Scientist: A histidine sits on a strand of this target, beside a helix bearing an aspartate and an arginine. The protein is a ubiquitin-like protease family profile domain-containing protein from Bradyrhizobium, possibly just one domain of it.

The target sequence is MADFLFLPVNDASATDLNRRGSHWSFLLVDRRVRGRLVAYHYDSVLGYNDRFAATIAERVGANLQDAPISQQRNEYDCGVFVVDGTRALVSRLAAGPQPDLNLRNLVVDRRAL

The starting antibody Fv, with heavy (HC) and light (LC) chains each numbered sequentially, is VH: QVQLVQSGGGVVQPGRSLKLSCLASGYDASLYNANWVKQRPGRGLEWIGRIILAKNELHYNQDFKDRFTISRDKSKNTLYLQMNSLRPEDTAVYYCARLRYMRFNDWGQGTLVTVSS VL: DIQMTQSPSTLSASVGDRVTITCKASENSDGFRSWYQQKPGKAPKLLIYGTTSLQTGVPSRFSGSGSGTDFTLTISSLQPDDFATYYCGQTDDDSDTFGQGTKVEVK

Here is the predicted structure of the unmutated complex.
């Protein structure tokens, strides 16, 4: 079982099947300490997905924490933040056991998608 | 760690208006989900309403919607509660509070409002 | 509107007692359930969130449980610092509701 789990977070309605999600964020779940799971939430629009992130963290049994990530300036780049944020964190996790989880200076690149 | 510092309370006559302030300061002090909560002397907590910045939403408890207005000044990082047509039952301590991940993590110190003739 | 009914309203207890406070929501919802502690002259303090999760810095003698409309705060062995008023709360996207409070006082 992997020590880290990446979970997408979306604001789609479970009760309105015609509503597609308009905003994406993600969780990094640290499972290295059994019985004390921590979920770091990265949302490029601060506060937007708080309810959905809280729902997922509760279901997986993790203590939810906000994590720093650069903030998007438009209404459509949230997916780019998820992809580039995930790539950055995966790279840091591959480099050692004490990754820097701070994405405050994340630079997103739409062309690399 | 955010600090919520409240001001603007006092003694006012029935029918008058009062505007309460809540200044957020410190590290990561954004008021992205900011709330007002009322507590009458010797009574429980009563939620007044919230502003959700990311969604441009205002939500009110229906009991307060006609007389109370929540607003904020982003440049001053300050939350406001405008209370109009005050009644003796509005005598209470008023708290501002920040909601994070569906729970109230941060509370102001409270502001006493006394409505008395 | 969802209403939260808390019981008992007042509870007399001694240091070392197991204390249980219950809260019942008027209808089932997917709202988030929390417990708060309040001492005279102070703002409320978060103890439990998400029905069962312990807030950082809160002693492990506090625990939460529940499902559906019923949820419970338990203090396994009451300490002198625990004499206070406790509120349950439920948070939804567009509203919040608190129970009327339970005062835990010295027997």
């Amino acid at each position: 079982m992997a020590d880290f789990l990446f979970l997408p977070v979306n604001d789609a309605s479970a009760t309105d099947l015609n509503r597609r999600g308009s905003h994406w964020s993600f969780l990094l779940v640290d499972r290295r300490v059994r019985g004390r799971l921590v979920a770091y939430h990265y949302d490029s629009v601060l506060g937007y997905n708080d309810r959905f992130a809280a729902t997922i963290a509760e279901r997986v049994g993790a203590n939810l924490q906000d994590a720093p990530i650069s903030q998007q300036r438009n209404e459509y780049d949230c997916g780019v933040f998820v992809v580039d944020g995930t790539r950055a964190l995966v790279s840091r996790l591959a480099a050692g056991p004490q990754p820097d989880l701070n994405l405050r200076n994340l630079v997103v690149d739409r062309r690399a998608l | 760690q955010v600090q919520l510092v409240q001001s603007g309370g006092g003694v006012v006559q029935p029918g008058r208006s009062l505007k309460l302030s809540c200044l957020a300061s410190g590290y990561d002090a954004s008021l992205y989900n900011a709330n007002w909560v009322k507590q009458r002397p010797g009574r429980g907590l009563e939620w007044i309403g919230r502003i959700i910045l990311a969604k441009n939403e205002l939500h009110y408890n229906q009991d307060f919607k006609d007389r109370f207005t929540i607003s904020r000044d982003k440049s001053k990082n300050t939350l406001y509660l405008q209370m109009n047509s005050l009644r003796p039952e509005d005598t209470a301590v008023y708290y501002c509070a920040r909601l994070r991940y569906m729970r109230f993590n941060d509370w102001g110190q409270g502001t006493l409002v006394t409505v008395s003739s | 509107d969802i209403q939260m009914t808390q019981s008992p309203s007042t509870l007399s207890a001694s240091v070392g007692d197991r204390v249980t406070i219950t809260c019942k929501a008027s209808e089932n919802s997917d709202g988030f359930r929390s417990w708060y502690q309040q001492k005279p002259g102070k703002a409320p303090k978060l103890l439990i969130y998400g029905t069962t999760s312990l807030q950082t810095g809160v002693p492990s003698r506090f625990s939460g449980s529940g499902s559906g409309t019923d949820f419970t705060l338990t203090i396994s062995s009451l300490q002198p610092d625990d004499f206070a008023t406790y509120y349950c709360g439920q948070t939804d996207d567009d509203s919040d509701t608190f129970g009327q409070g339970t005062k835990v006082e010295v027997k």

Colleague: That histidine is target His41, and the helix carries Asp50 and Arg51. All structures and effects on binding here are computed from a model's assessment of the interface, not measured.

Scientist: What does HC Met102 to Ile, in CDR-H3, do?

Colleague: It is predicted to weaken binding sharply. Methionine lies against target Arg51, whereas isoleucine leaves no reliable model of the complex. A flexible, unbranched chain may fit better there.

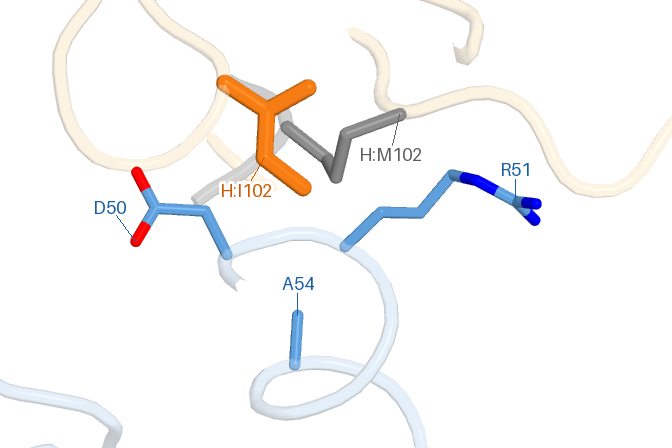
HC Met102 to Ile near target Asp50, Arg51 and Ala54, with the old side chain gray, the new one orange and target residues blue. Only one of the repeated predictions is pictured each time, with dashes for its possible hydrogen bonds; the discussion ignores those that don't recur across predictions.

Scientist: And LC Gly50 to Tyr with LC Ser53 to Thr, in CDR-L2?

Colleague: Predicted binding hardly moves. Glycine only grazes target Glu58, while tyrosine rests against Ala54, Glu58 and Leu64. Threonine brushes target Asn63, where serine has no lasting contact. The extra contact brings no clear gain, so the starting design remains the running best.

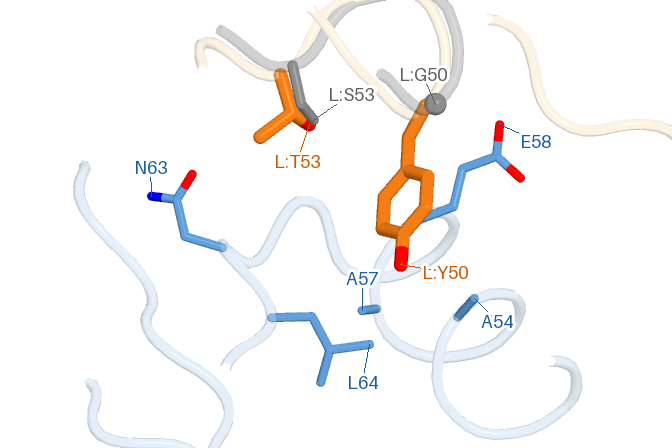
LC Gly50 to Tyr and Ser53 to Thr, with target Ala54, Glu58, Asn63 and Leu64.

Scientist: How about HC Tyr27 to Phe, in CDR-H1?

Colleague: The calculation is indifferent. Removing the hydroxyl removes a hydrogen bond to target Arg104, and LC Asp30 loses its backbone bond to target Arg51. Both seem dispensable.

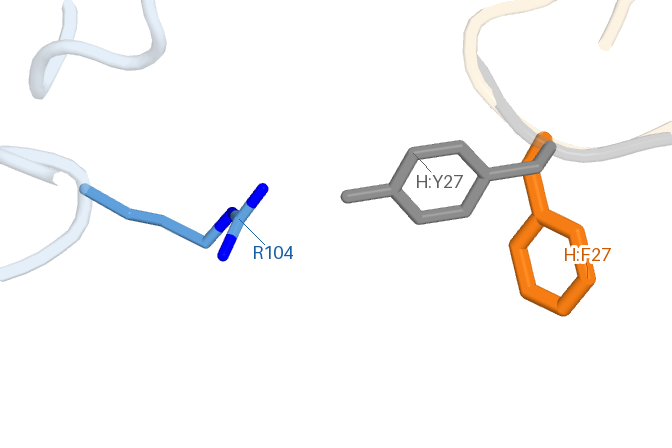
HC Tyr27 to Phe, with target Arg104.

Scientist: What of LC Phe32 to Val together with LC Asp93 to Leu?

Colleague: That variant is strongly disfavored by the calculation. Originally the CDR-L1 phenylalanine covers target Arg51, Ala54 and Thr55, and the CDR-L3 aspartate forms a salt bridge with Arg51. With both replaced, no dependable arrangement emerges, and neither mutation can be blamed alone.

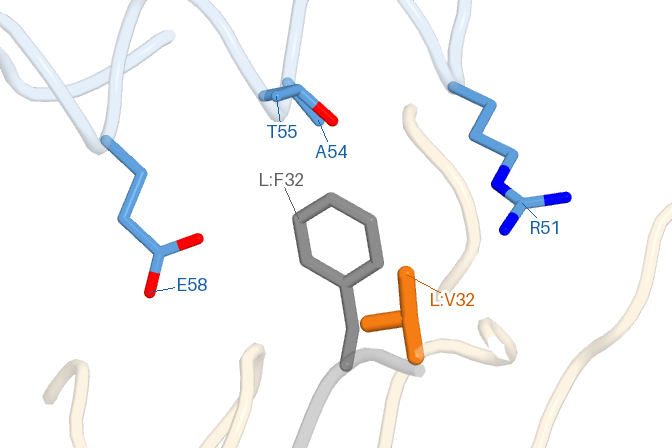
LC Phe32 to Val, with target Arg51, Ala54, Thr55 and Glu58.

Scientist: Suppose we take HC Tyr27 to Lys.

Colleague: Binding is predicted to stay about level. The bond to target Arg104 disappears and lysine finds no steady partner, which suggests a tolerant position.

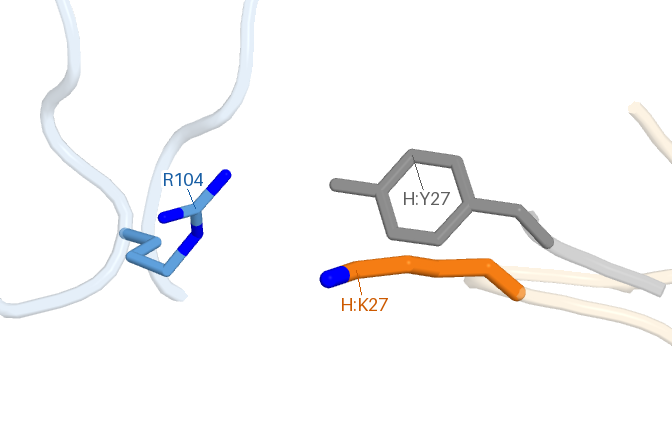
HC Tyr27 to Lys, with target Arg104.

Scientist: And LC Tyr49 to Asn, in the framework?

Colleague: It makes little difference to the prediction. Tyrosine hydrogen-bonds to target Asn63; the shorter asparagine holds no contact, at no apparent cost.

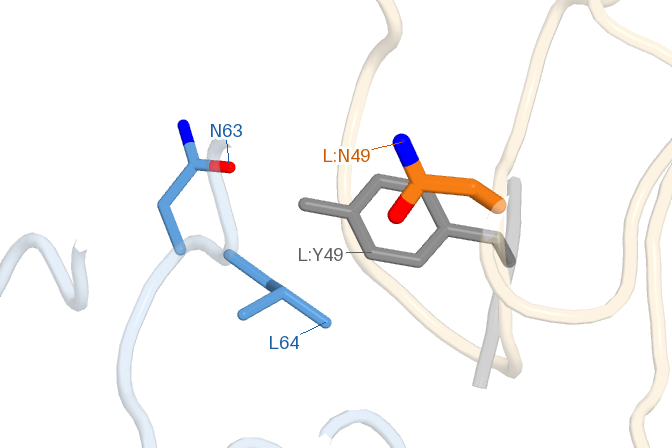
LC Tyr49 to Asn, with target Asn63 and Leu64.

Scientist: What happens with HC Tyr101 to Phe plus LC Asp93 to Gly?

Colleague: The pair is predicted to weaken binding greatly. This CDR-H3 tyrosine nestles among target His41, Asp50, Ala53, Leu64 and Asp66, hydrogen-bonding to His41 and Asp66. Phenylalanine lacks the hydroxyl, glycine cannot pair with target Arg51, and the modelled complex becomes uncertain. Either loss could be responsible.

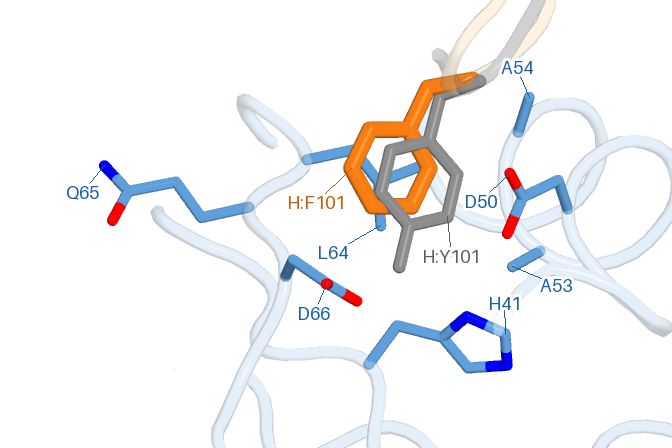
HC Tyr101 to Phe, with target His41, Asp50, Leu64 and Asp66.

Scientist: How does HC Tyr32 to Phe, in CDR-H1, fare?

Colleague: It is neither favored nor disfavored. Both rings lean on target Leu46 and Gly47, so the hydroxyl appears to add little.

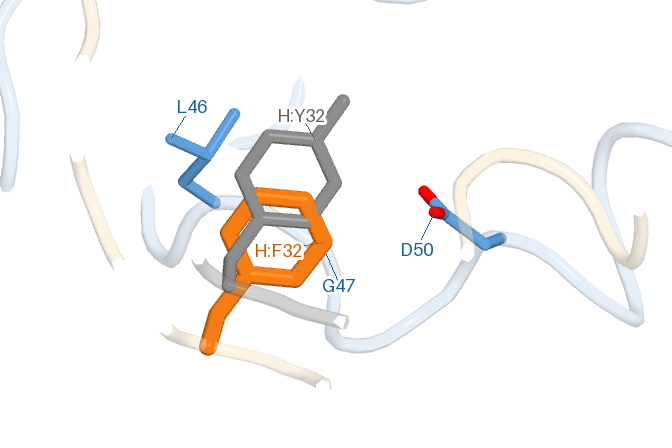
HC Tyr32 to Phe, with target Leu46, Gly47 and Asp50.

Scientist: And HC Tyr101 to Lys?

Colleague: The calculation disfavors it heavily. Lysine keeps the backbone hydrogen bond to target Asp50 and forms a salt bridge with Asp66, but loses His41 entirely. LC Phe32 also slips off target Arg51. A charge pair apparently cannot replace a polar ring in this pocket.

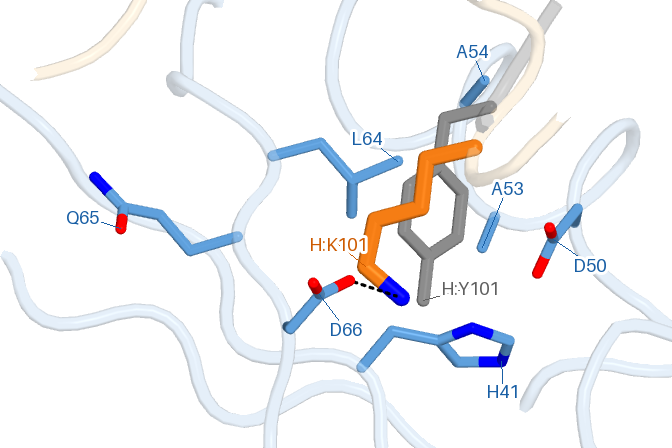
HC Tyr101 to Lys, with target His41, Asp50, Leu64, Gln65 and Asp66.

Scientist: What about HC Asp28 to Gln with HC Tyr101 to His?

Colleague: Together they are predicted to strengthen binding, and this becomes the running best. In CDR-H1, aspartate sits near the like charge of target Asp66; neutral glutamine instead touches Leu46 and hydrogen-bonds to the Ile69 backbone. Histidine keeps tyrosine's hydrogen bonds and adds one to target Asp50. HC Arg103 and LC Tyr49 also bond to the target Leu64 backbone, and LC Ser53 to target Asn63. Charge relief and the new ring may both help, but their shares are unknown.

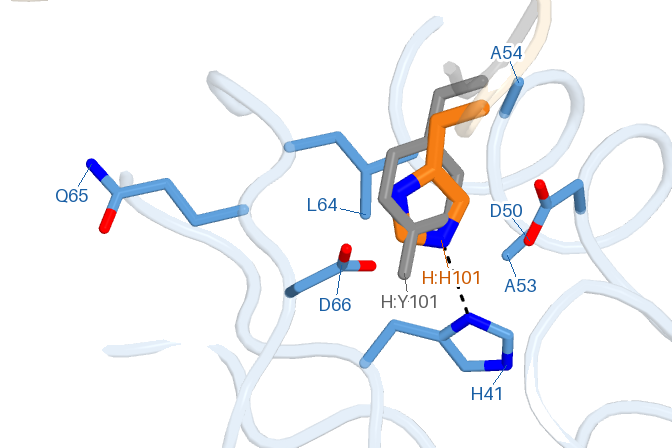
HC Tyr101 to His, with target His41, Asp50, Leu64 and Asp66.

Scientist: On that design, what does LC Gly50 to Ala do?

Colleague: Predicted binding is essentially unchanged, so glycine stays. Its faint touch on target Glu58 goes, and the methyl group finds nothing to hold.

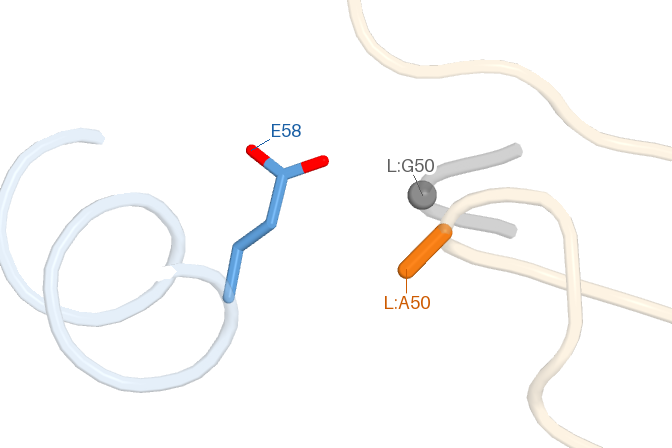
LC Gly50 to Ala, with target Glu58.

Scientist: And HC Tyr32 to Thr?

Colleague: This one is favored and is carried forward. Threonine keeps target Leu46 but gives up Gly47. HC Arg100 now reaches target Leu46 and forms a salt bridge with Asp50, although it stops packing against Asp66, and HC His101 loses its hydrogen bond to that aspartate. Since phenylalanine is neutral, removing the ring may be what gives the arginine room.

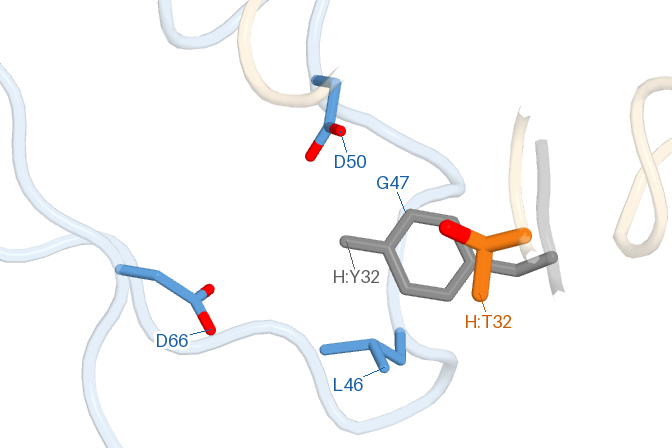
HC Tyr32 to Thr, with target Leu46, Gly47, Asp50 and Asp66.

Scientist: How does HC His101 to Val compare?

Colleague: It is predicted to weaken binding. Valine retains only the backbone bond to target Asp50 and contact with Leu64. It is probably too short and nonpolar to replace histidine's side-chain bonds to target His41 and Asp50.

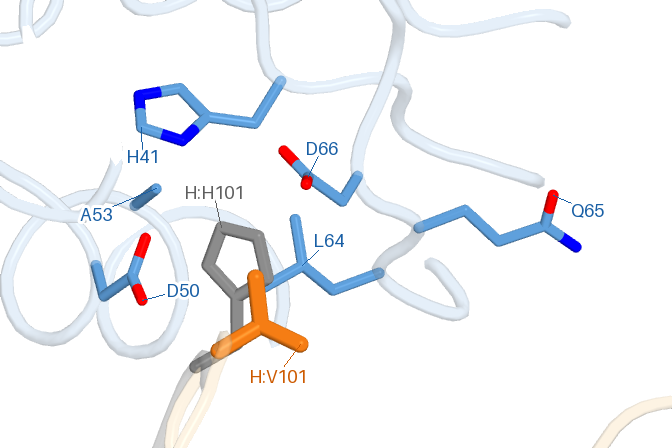
HC His101 to Val, with target His41, Asp50, Leu64 and Asp66.

Scientist: What about LC Tyr49 to His?

Colleague: The calculation favors it, making it the running best. Tyrosine's bond to the target Leu64 backbone gives way to a bond to Asn63 and packing against Leu64. LC Leu54 gains a backbone bond to target Asn63, while LC Ser53 trades its bond there for packing. A compact polar ring may let this stretch settle against the strand, which asparagine does not reach.

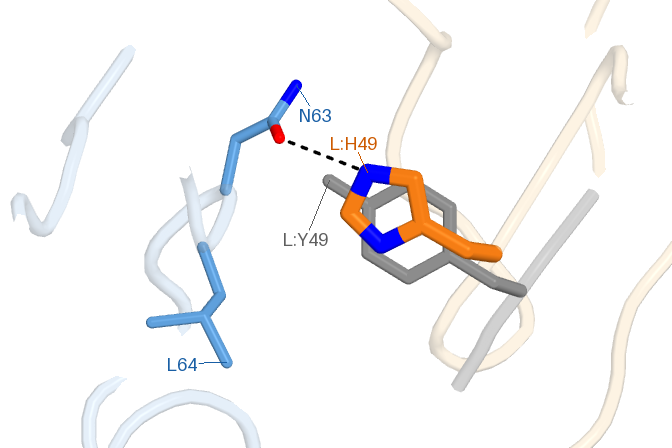
LC Tyr49 to His, with target Asn63 and Leu64.

Scientist: And LC Ser53 to Leu?

Colleague: Weaker binding is predicted. Serine fits against target Asn63, but leucine merely skims Gly61 and Ala62, and LC His49 loses target Leu64. Threonine is tolerated in the earlier pair, so leucine's bulk or lack of a hydroxyl may be the trouble.

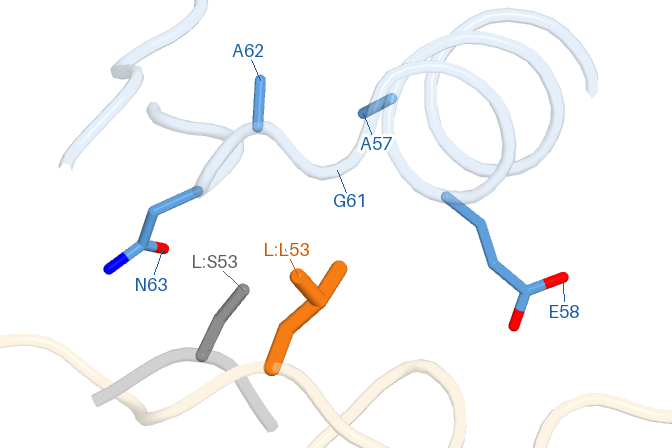
LC Ser53 to Leu, with target Gly61, Ala62 and Asn63.

Scientist: Does LC Gly50 to Asn matter?

Colleague: Not appreciably, by the calculation, and it is not kept. Asparagine makes fuller contact with target Glu58 than glycine does, again without a benefit.

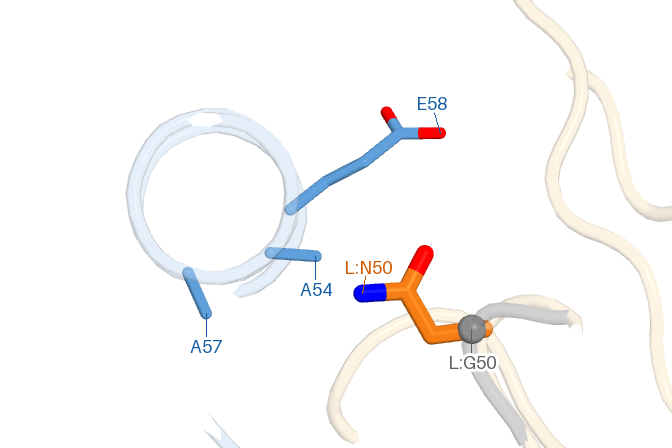
LC Gly50 to Asn, with target Ala54, Ala57 and Glu58.

Scientist: And HC His101 to Arg?

Colleague: It is predicted to weaken binding severely. Like lysine, arginine pairs with target Asp66 but abandons His41, and histidine's side-chain bond to Asp50 goes too. HC Gln28, LC His49 and LC Ser53 also lose contacts, suggesting that the long chain unsettles the wider interface.

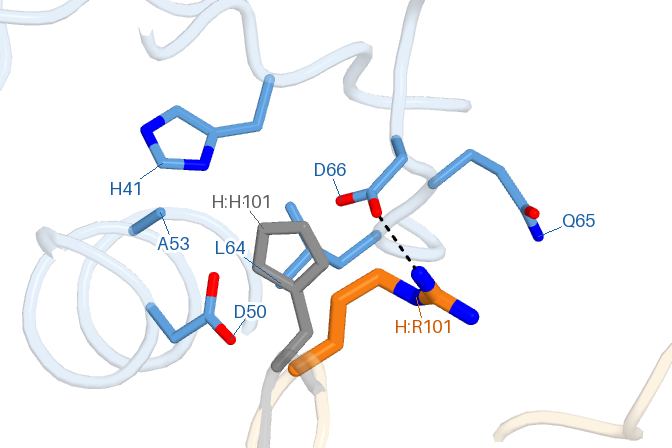
HC His101 to Arg, with target His41, Asp50, Leu64, Gln65 and Asp66.

Scientist: Which design comes out best overall?

Colleague: The one combining HC Asp28 to Gln, HC Tyr32 to Thr, HC Tyr101 to His and LC Tyr49 to His. It is favored far above the start, with a confidently modelled interface.

Its sequence is VH: QVQLVQSGGGVVQPGRSLKLSCLASGYQASLTNANWVKQRPGRGLEWIGRIILAKNELHYNQDFKDRFTISRDKSKNTLYLQMNSLRPEDTAVYYCARLRHMRFNDWGQGTLVTVSS VL: DIQMTQSPSTLSASVGDRVTITCKASENSDGFRSWYQQKPGKAPKLLIHGTTSLQTGVPSRFSGSGSGTDFTLTISSLQPDDFATYYCGQTDDDSDTFGQGTKVEVK

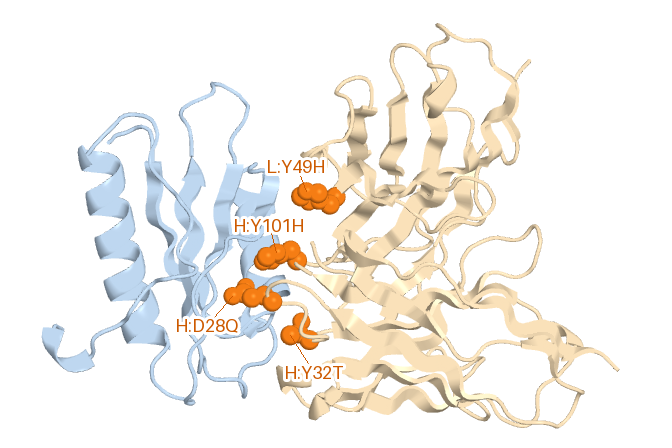
The whole final complex, with the target pale blue, the binder pale orange and side chains that differ from the start as orange spheres.

Scientist: So what does this target want from a binder?

Colleague: The predictions favor a polar ring at HC 101 that hydrogen-bonds to target His41, flanked by HC Arg100 pairing with target Asp50 and Asp66, and HC Met102 against target Arg51. They favor a small residue like threonine at HC 32, histidine at LC 49 and a small polar one at LC 53. Neutral glutamine at HC 28 looks suitable, though it appears only alongside another mutation. LC Phe32 and Asp93 are worth keeping against the target helix, with their separate roles unresolved.

HC 27 and LC 50 tolerate varied side chains without predicted gain. The calculation argues against lysine, arginine or valine at HC 101, isoleucine at HC 102 and leucine at LC 53.